# Reading a nanobody interface on homeodomain-only protein

A leucine on a helix, with threonines on one side and a glutamate on the other, marked the site considered here. The target was homeodomain-only protein from teleost fish, and the binder was a nanobody of 124 residues.

Target sequence: MSSKAMECMMLAEEQTKVLEDSFTKVTRHPDGTTLMLIAAECGLSEEDTQKWFKLRNAQWRKAEGLPSELGSVLD

Starting nanobody: EVQLVESGGGLVQPGGSLRLSCAASGRTSSTIAMGWYRQAPGKGRELVAGILTISGFTGYADSVKGRFTISRDNAKNTLYLQMNSLRPEDTAVYYCAFLERDSGSDPGDTYKYWGQGTLVTVSS

Predicted starting complex, target first:
């Protein structure tokens, strides 16, 4: 997953700000109800919001040098 | 850590109103979202209304839009749910929940604190 994939979502700056604030300040893994609130705030479907979080997590893991899934950090 | 106590439930006729309260105690500086959930018999727990603490955004389930209003009083550390035009299908145990960043987990992980619930019965 890359920043190019997120750019293909064609989000407005305000939508991206809501999503980034949610990722950094709320949760990296929104559950169904938290996902609904975030999606409503930024004006996206729950499906697109979930897709954004999957892409953003992959980007975060790559930047941290972590596996793409089960983002555990070993010793 | 946060302790939550709900109140305001009861028996009400269709078309009536109730106001639920959720008094929070303990450290709430890590609270990032808060909300009301409900669970009808034989069903899962569903979000009714919520507030994102960072932005102040409020959101509602489609089934309650226009009838329920979530609000908070930061000075009293209390979350409210005003329920108007109540219907029999609103009958459920209502739970208050605070979503907090979990200090013992991977950064960005959260933990939900729940109250014990307050029963709302809408029946003639």

All structures and binding effects described here were computed, and none was measured. Each round made substitutions in the parent, meaning the best design up to that point. Residues are numbered sequentially along each chain, not by an antibody scheme.

## The CDR2 loop

Round 1 made L52H in CDR2. The starting nanobody had no reliable pose on the target, so Leu52 had no assignable partners. The variant was predicted to bind worse. It too lacked a reliable pose, leaving the loss unexplained.

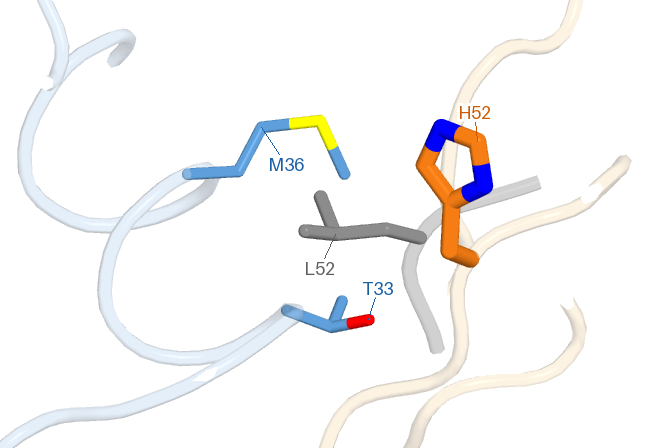
L52H near target Thr33 and Met36, with the old binder overlaid on the new pose, the old side chain gray, the new one orange and target residues blue. Each close-up shows one of several predicted models, with close polar atoms joined by dashes; the description keeps to bonds found in a majority of the models.

Round 2 tried S55G, removing a small hydroxyl side chain whose contacts were likewise unknown. The result was a predicted loss. Glycine may have loosened the loop, but no dependable structure supported that idea.

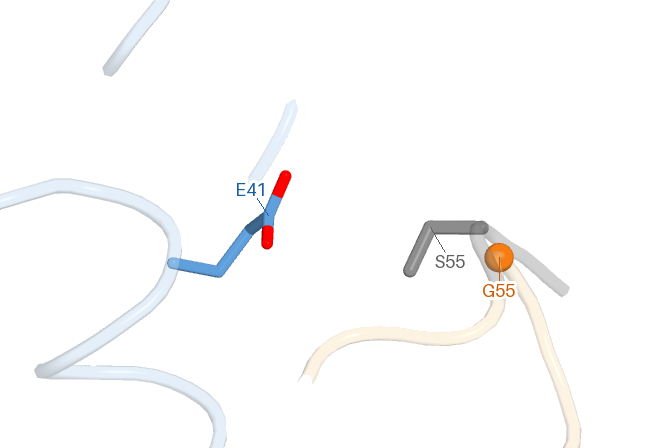
S55G beside target Glu41.

In round 3, F57K exchanged an aromatic ring, also without defined partners, for a positive charge. This was a poorer predicted binder, and its placement remained too uncertain to show why.

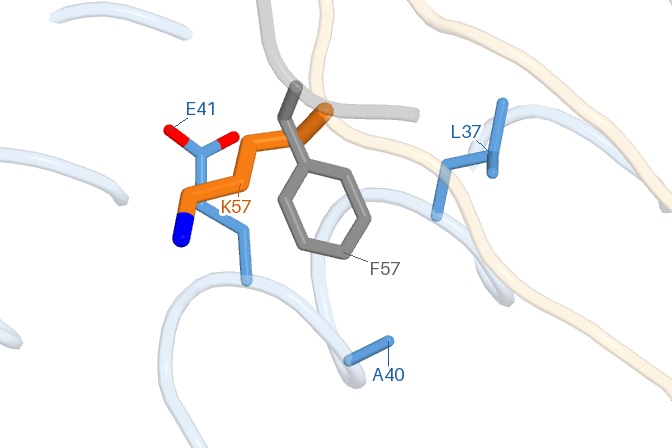
F57K with target Leu37, Ala40 and Glu41.

Round 4 returned to the serine with S55I, adding hydrophobic bulk. By the model, the variant was less likely to bind. Again no trustworthy contacts emerged, and the starting design remained the parent.

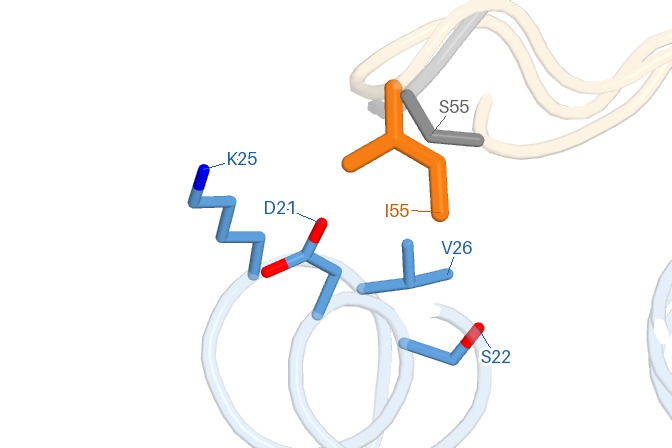
S55I near target Asp21, Ser22, Lys25 and Val26, with the old binder overlaid on the new pose.

## CDR1, CDR2 and the helix around Leu37

Round 5 made A33V in CDR1, enlarging an alanine with no established contacts. The predicted gain was large, and this design became the parent. The nanobody now had a defined pose, with its Val33 against target Thr34 and Leu37. The two added methyl groups probably helped it settle on the helix.

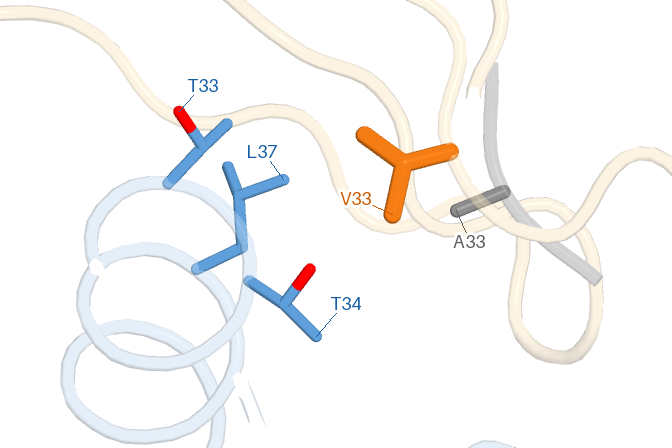
A33V with target Thr33, Thr34 and Leu37.

Round 6 combined S55E+F57M. In the parent, Ser55 hydrogen-bonded to target Glu41, while Phe57 lay against target Ala40 and Glu41. The pair was predicted to bind far worse, and the pose became uncertain. Repulsion between glutamates was a plausible cause, but its effect could not be separated from removal of the ring.

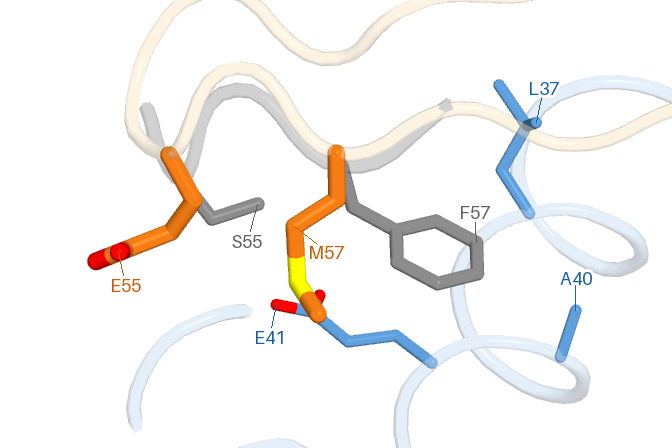
S55E+F57M overlaid on the parent's pose, near target Leu37, Ala40 and Glu41.

In round 7, G50L replaced a CDR2 glycine that only grazed target Leu37. A large predicted loss followed, with no dependable pose. There was probably too little room for a leucine so close to the helix.

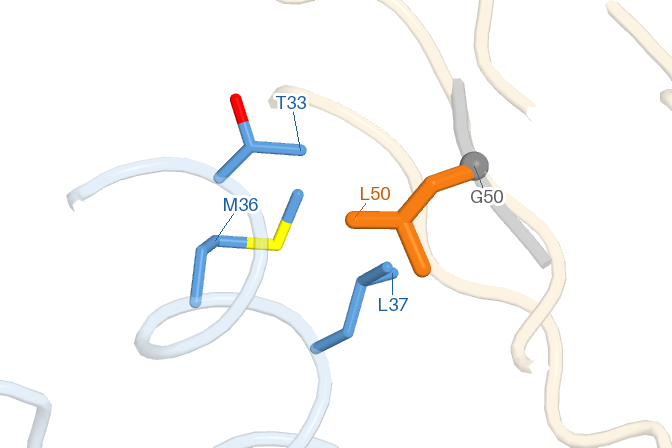
G50L overlaid on the parent's pose, near target Thr33, Met36 and Leu37.

Round 8 repeated F57K, now in a parent whose ring rested on target Ala40 and Glu41. It was predicted to bind worse. Lysine touched the same residues but formed no salt bridge with Glu41, and binder Lys112 lost its salt bridge to target Asp31. A flat ring apparently suited this surface better than a flexible, charged chain.

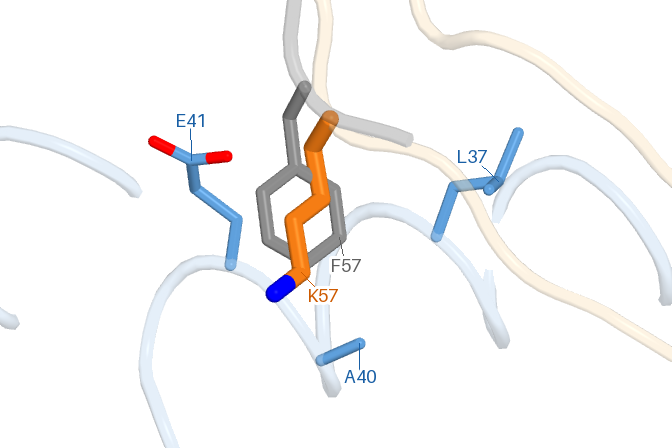
F57K beside target Leu37, Ala40 and Glu41.

Round 9 made L52I+I54P in CDR2. Leu52 had contacted target Leu37 and Ile38, and Ile54 had contacted target Lys25 and Val26. The variant was a better predicted binder, and both substitutions were carried forward. Each new residue kept the same partners, while framework Leu47 reached target Leu37 and binder Val33 left target Thr34. Isoleucine may have fitted more snugly, or proline may have stiffened the loop; neither was tested alone.

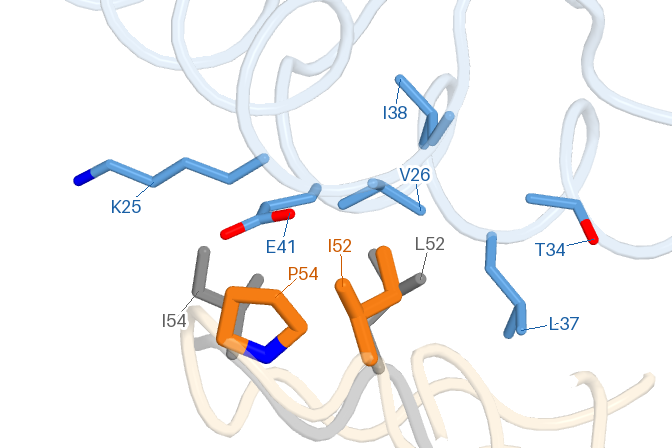
L52I+I54P with target Lys25, Val26, Leu37 and Ile38.

## Around Val26 and the Arg28 loop

Round 10 paired G50S+P107G. Gly50 had brushed target Leu37, and Pro107 in CDR3 had leaned on target Arg28. By the model, this design was far less likely to bind, and it could not be placed reliably. Crowding at position 50, a more flexible CDR3, or both could have been responsible.

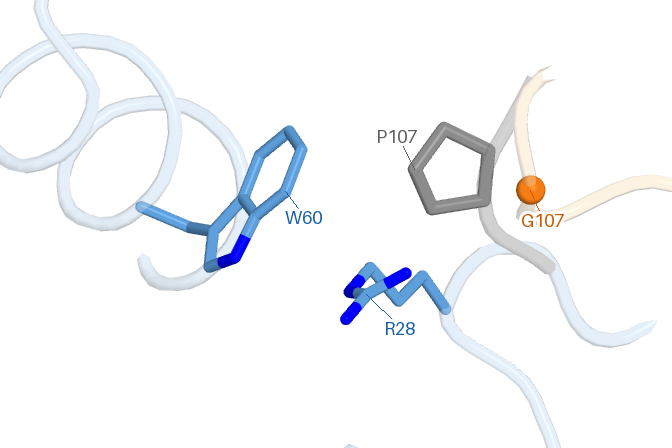
P107G overlaid on the parent's pose, near target Arg28 and Trp60.

In round 11, I32F enlarged a CDR1 residue that sat against target Val26. The predicted loss was large. Phe32 touched both Val26 and Thr34 of the target, and binder Val33 packed against Thr34 and Leu37. However, binder Leu47 lost target Leu37, and binder Pro54 lost target Lys25. The ring seemed to gain its contact by disturbing the fit elsewhere.

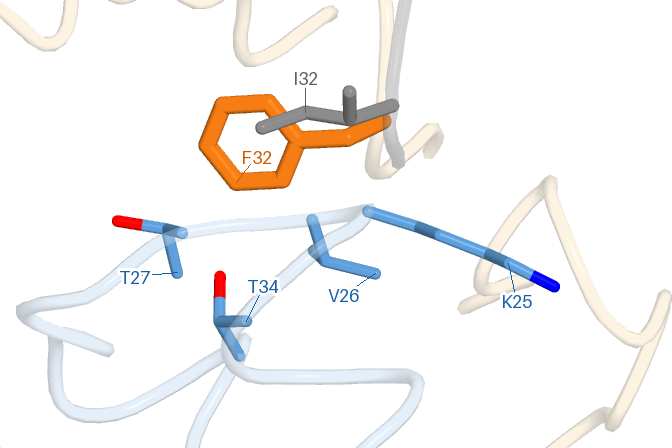
I32F with target Lys25, Val26, Thr27 and Thr34.

Round 12 made I32V, shortening the same isoleucine beside target Val26. This variant was predicted to bind better and became the parent. Val32 retained that contact, and binder Lys112 gained a hydrogen bond to target Thr33. Together with the phenylalanine result, this suggested a tight space in which a smaller side chain let the surfaces meet more comfortably.

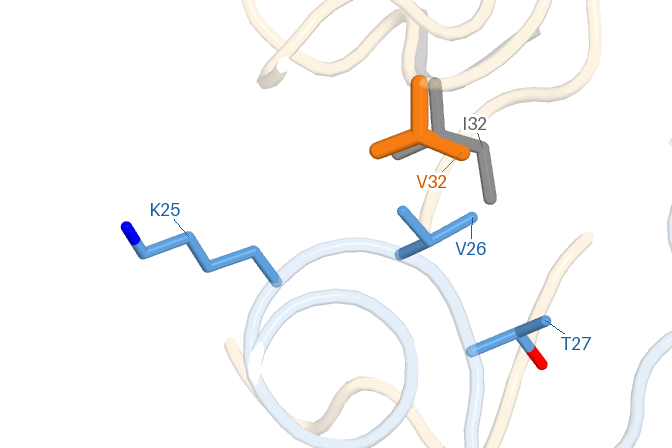
I32V with target Lys25, Val26 and Thr27.

Round 13 combined I52T+D106E. Ile52 had packed against target Leu37 and Ile38, and Asp106 in CDR3 had formed a salt bridge with target Arg28. The result was a far poorer predicted binder without a reliable pose. Threonine may have been too small and polar for the hydrophobic patch, although the longer acid could also have contributed.

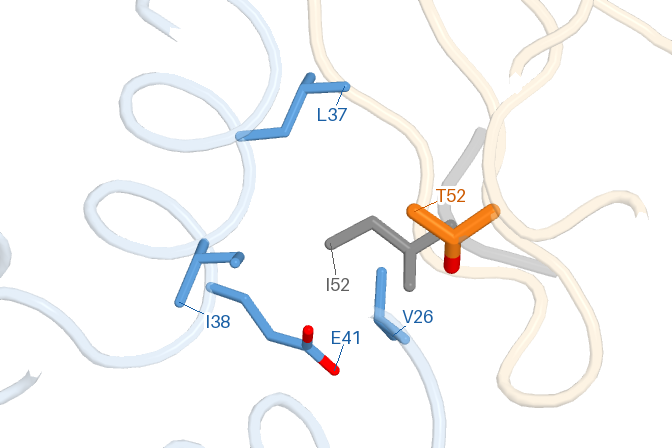
I52T overlaid on the parent's pose, near target Val26, Leu37, Ile38 and Glu41.

Round 14 tried P107D, replacing a proline that in this parent only skimmed target Arg28. Predicted binding was about the same, and the parent was kept. Asp107 made backbone hydrogen bonds to target Arg28 and His29, with further hydrogen bonding and packing to His29. Meanwhile binder Asp106 traded its salt bridge with Arg28 for a backbone hydrogen bond. The changes may have cancelled, or competition from water may have made these polar contacts worth little.

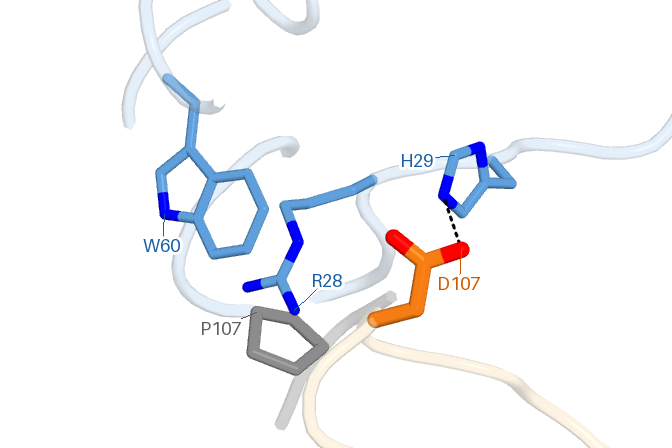
P107D near target Arg28, His29 and Trp60, with the old binder overlaid on the new pose.

## The end of CDR2, near Ala40

In round 15, G59P replaced another glycine in light contact with target Leu37. It brought a predicted loss. Pro59 packed against target Leu37, Ala40 and Glu41, but binder Ile52 lost target Ile38 and binder Leu47 lost target Thr33. Framework Tyr37 moved its hydrogen bond to the backbone of Thr33 and touched target Met36. Filling this space probably displaced more useful contacts.

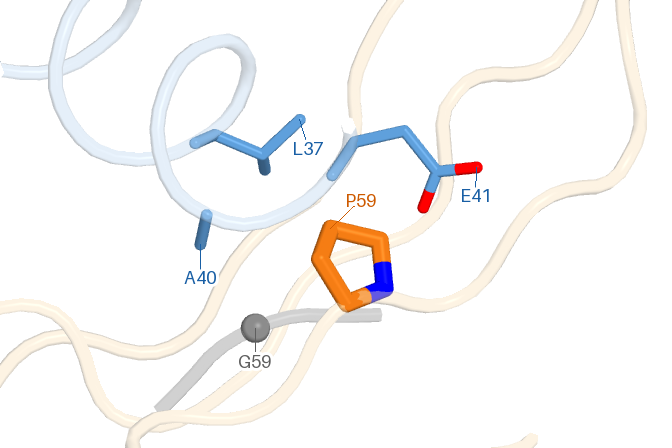
G59P with target Leu37, Ala40 and Glu41.

Round 16 made V32I+G59E, changing the valine against target Val26 and the glycine beside target Leu37. The design was predicted to bind far worse. Its pose shifted: Glu59 met target Met36 and Ala40, framework Tyr37 and Leu47 lost packing on the helix, and binder Arg101 lost its hydrogen bond to the backbone of target Thr24. Restoring isoleucine reversed an earlier predicted gain, and the bulk of glutamate probably added to the cost.

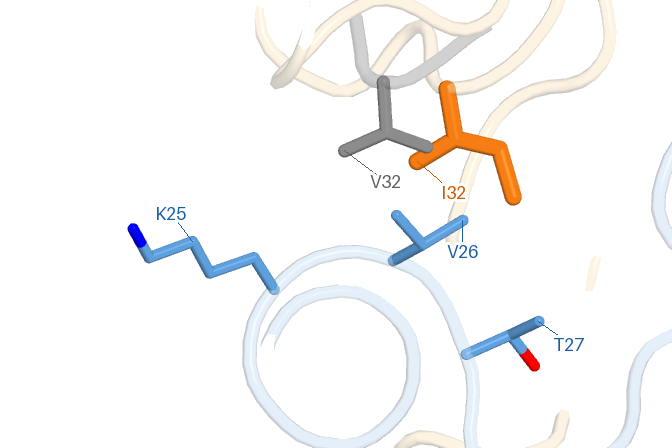
V32I with target Lys25, Val26 and Thr27.

## The CDR3 edge

Round 17 paired L99D+P107D, at residues that lightly touched target Thr34 and Arg28, respectively. The prediction was essentially unchanged, so the parent stayed. Asp99 hydrogen-bonded to Thr34 but sat near the like charge of target Asp31, while Asp107 made backbone hydrogen bonds to target Arg28 and His29. Binder Asp106 again swapped its salt bridge for a backbone hydrogen bond, and binder Lys112 lost its bond to target Thr33. The gains and penalties apparently balanced.

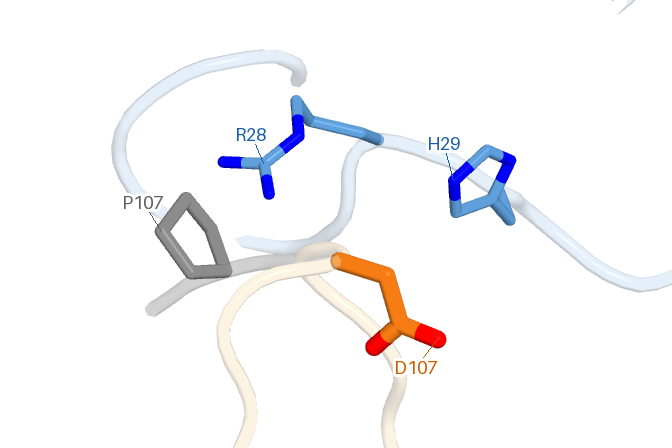
P107D near target Arg28 and His29, with the old binder overlaid on the new pose.

Round 18 tried P107V at the proline bordering target Arg28. There was no clear predicted gain or loss, and the substitution was not kept. Valine only grazed target Arg28 and His29, and binder Asp106 lost its salt bridge, which suggested that this ion pair contributed little.

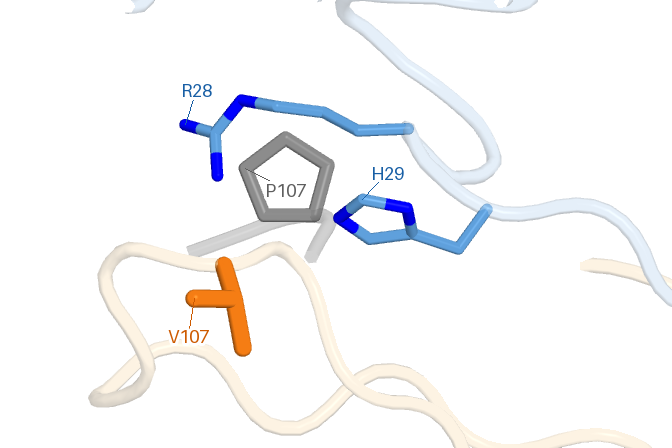
P107V near target Arg28 and His29, with the old binder overlaid on the new pose.

## The whole interface

The best design came from round 12 and carried I32V+A33V+L52I+I54P. It was predicted to bind far better than the start, with a confidently modelled interface.

Its sequence: EVQLVESGGGLVQPGGSLRLSCAASGRTSSTVVMGWYRQAPGKGRELVAGIITPSGFTGYADSVKGRFTISRDNAKNTLYLQMNSLRPEDTAVYYCAFLERDSGSDPGDTYKYWGQGTLVTVSS

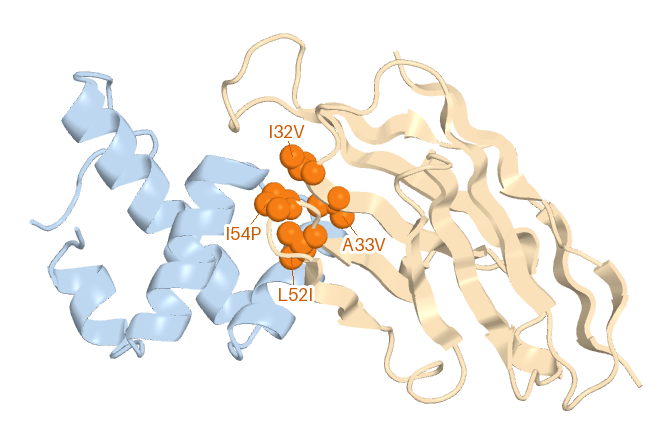
The whole final complex, with the target pale blue, the binder pale orange and the side chains that differ from the start as orange spheres.

The predictions favored compact hydrophobic side chains over target Val26, Leu37 and Ile38. On the binder, that meant valine at 32 and proline at 54 against Val26, and isoleucine at 52 against Leu37 and Ile38, with Ile52 and Pro54 supported only as a pair. Valine at 33 brought the largest predicted gain, although it was not among the final design's main contacts. Beside target Glu41, the model preferred the hydroxyl of Ser55 and the ring of Phe57.

Framework Tyr37 and Leu47 met the helix at target Thr33 and Leu37. CDR3 supplied polar contacts, from Arg101 to the backbone of target Thr24, from Lys112 to target Asp31 and Thr33, and from Asp106 to target Arg28. That last salt bridge appeared dispensable, and position 107 tolerated aspartate or valine.

The predictions argued against bulk at binder position 32, replacing Gly50 or Gly59, lysine at 57 and, less certainly, polar residues at 52 or an acid at 55. Overall they favored a close fit to the helix over added contacts that disturbed it.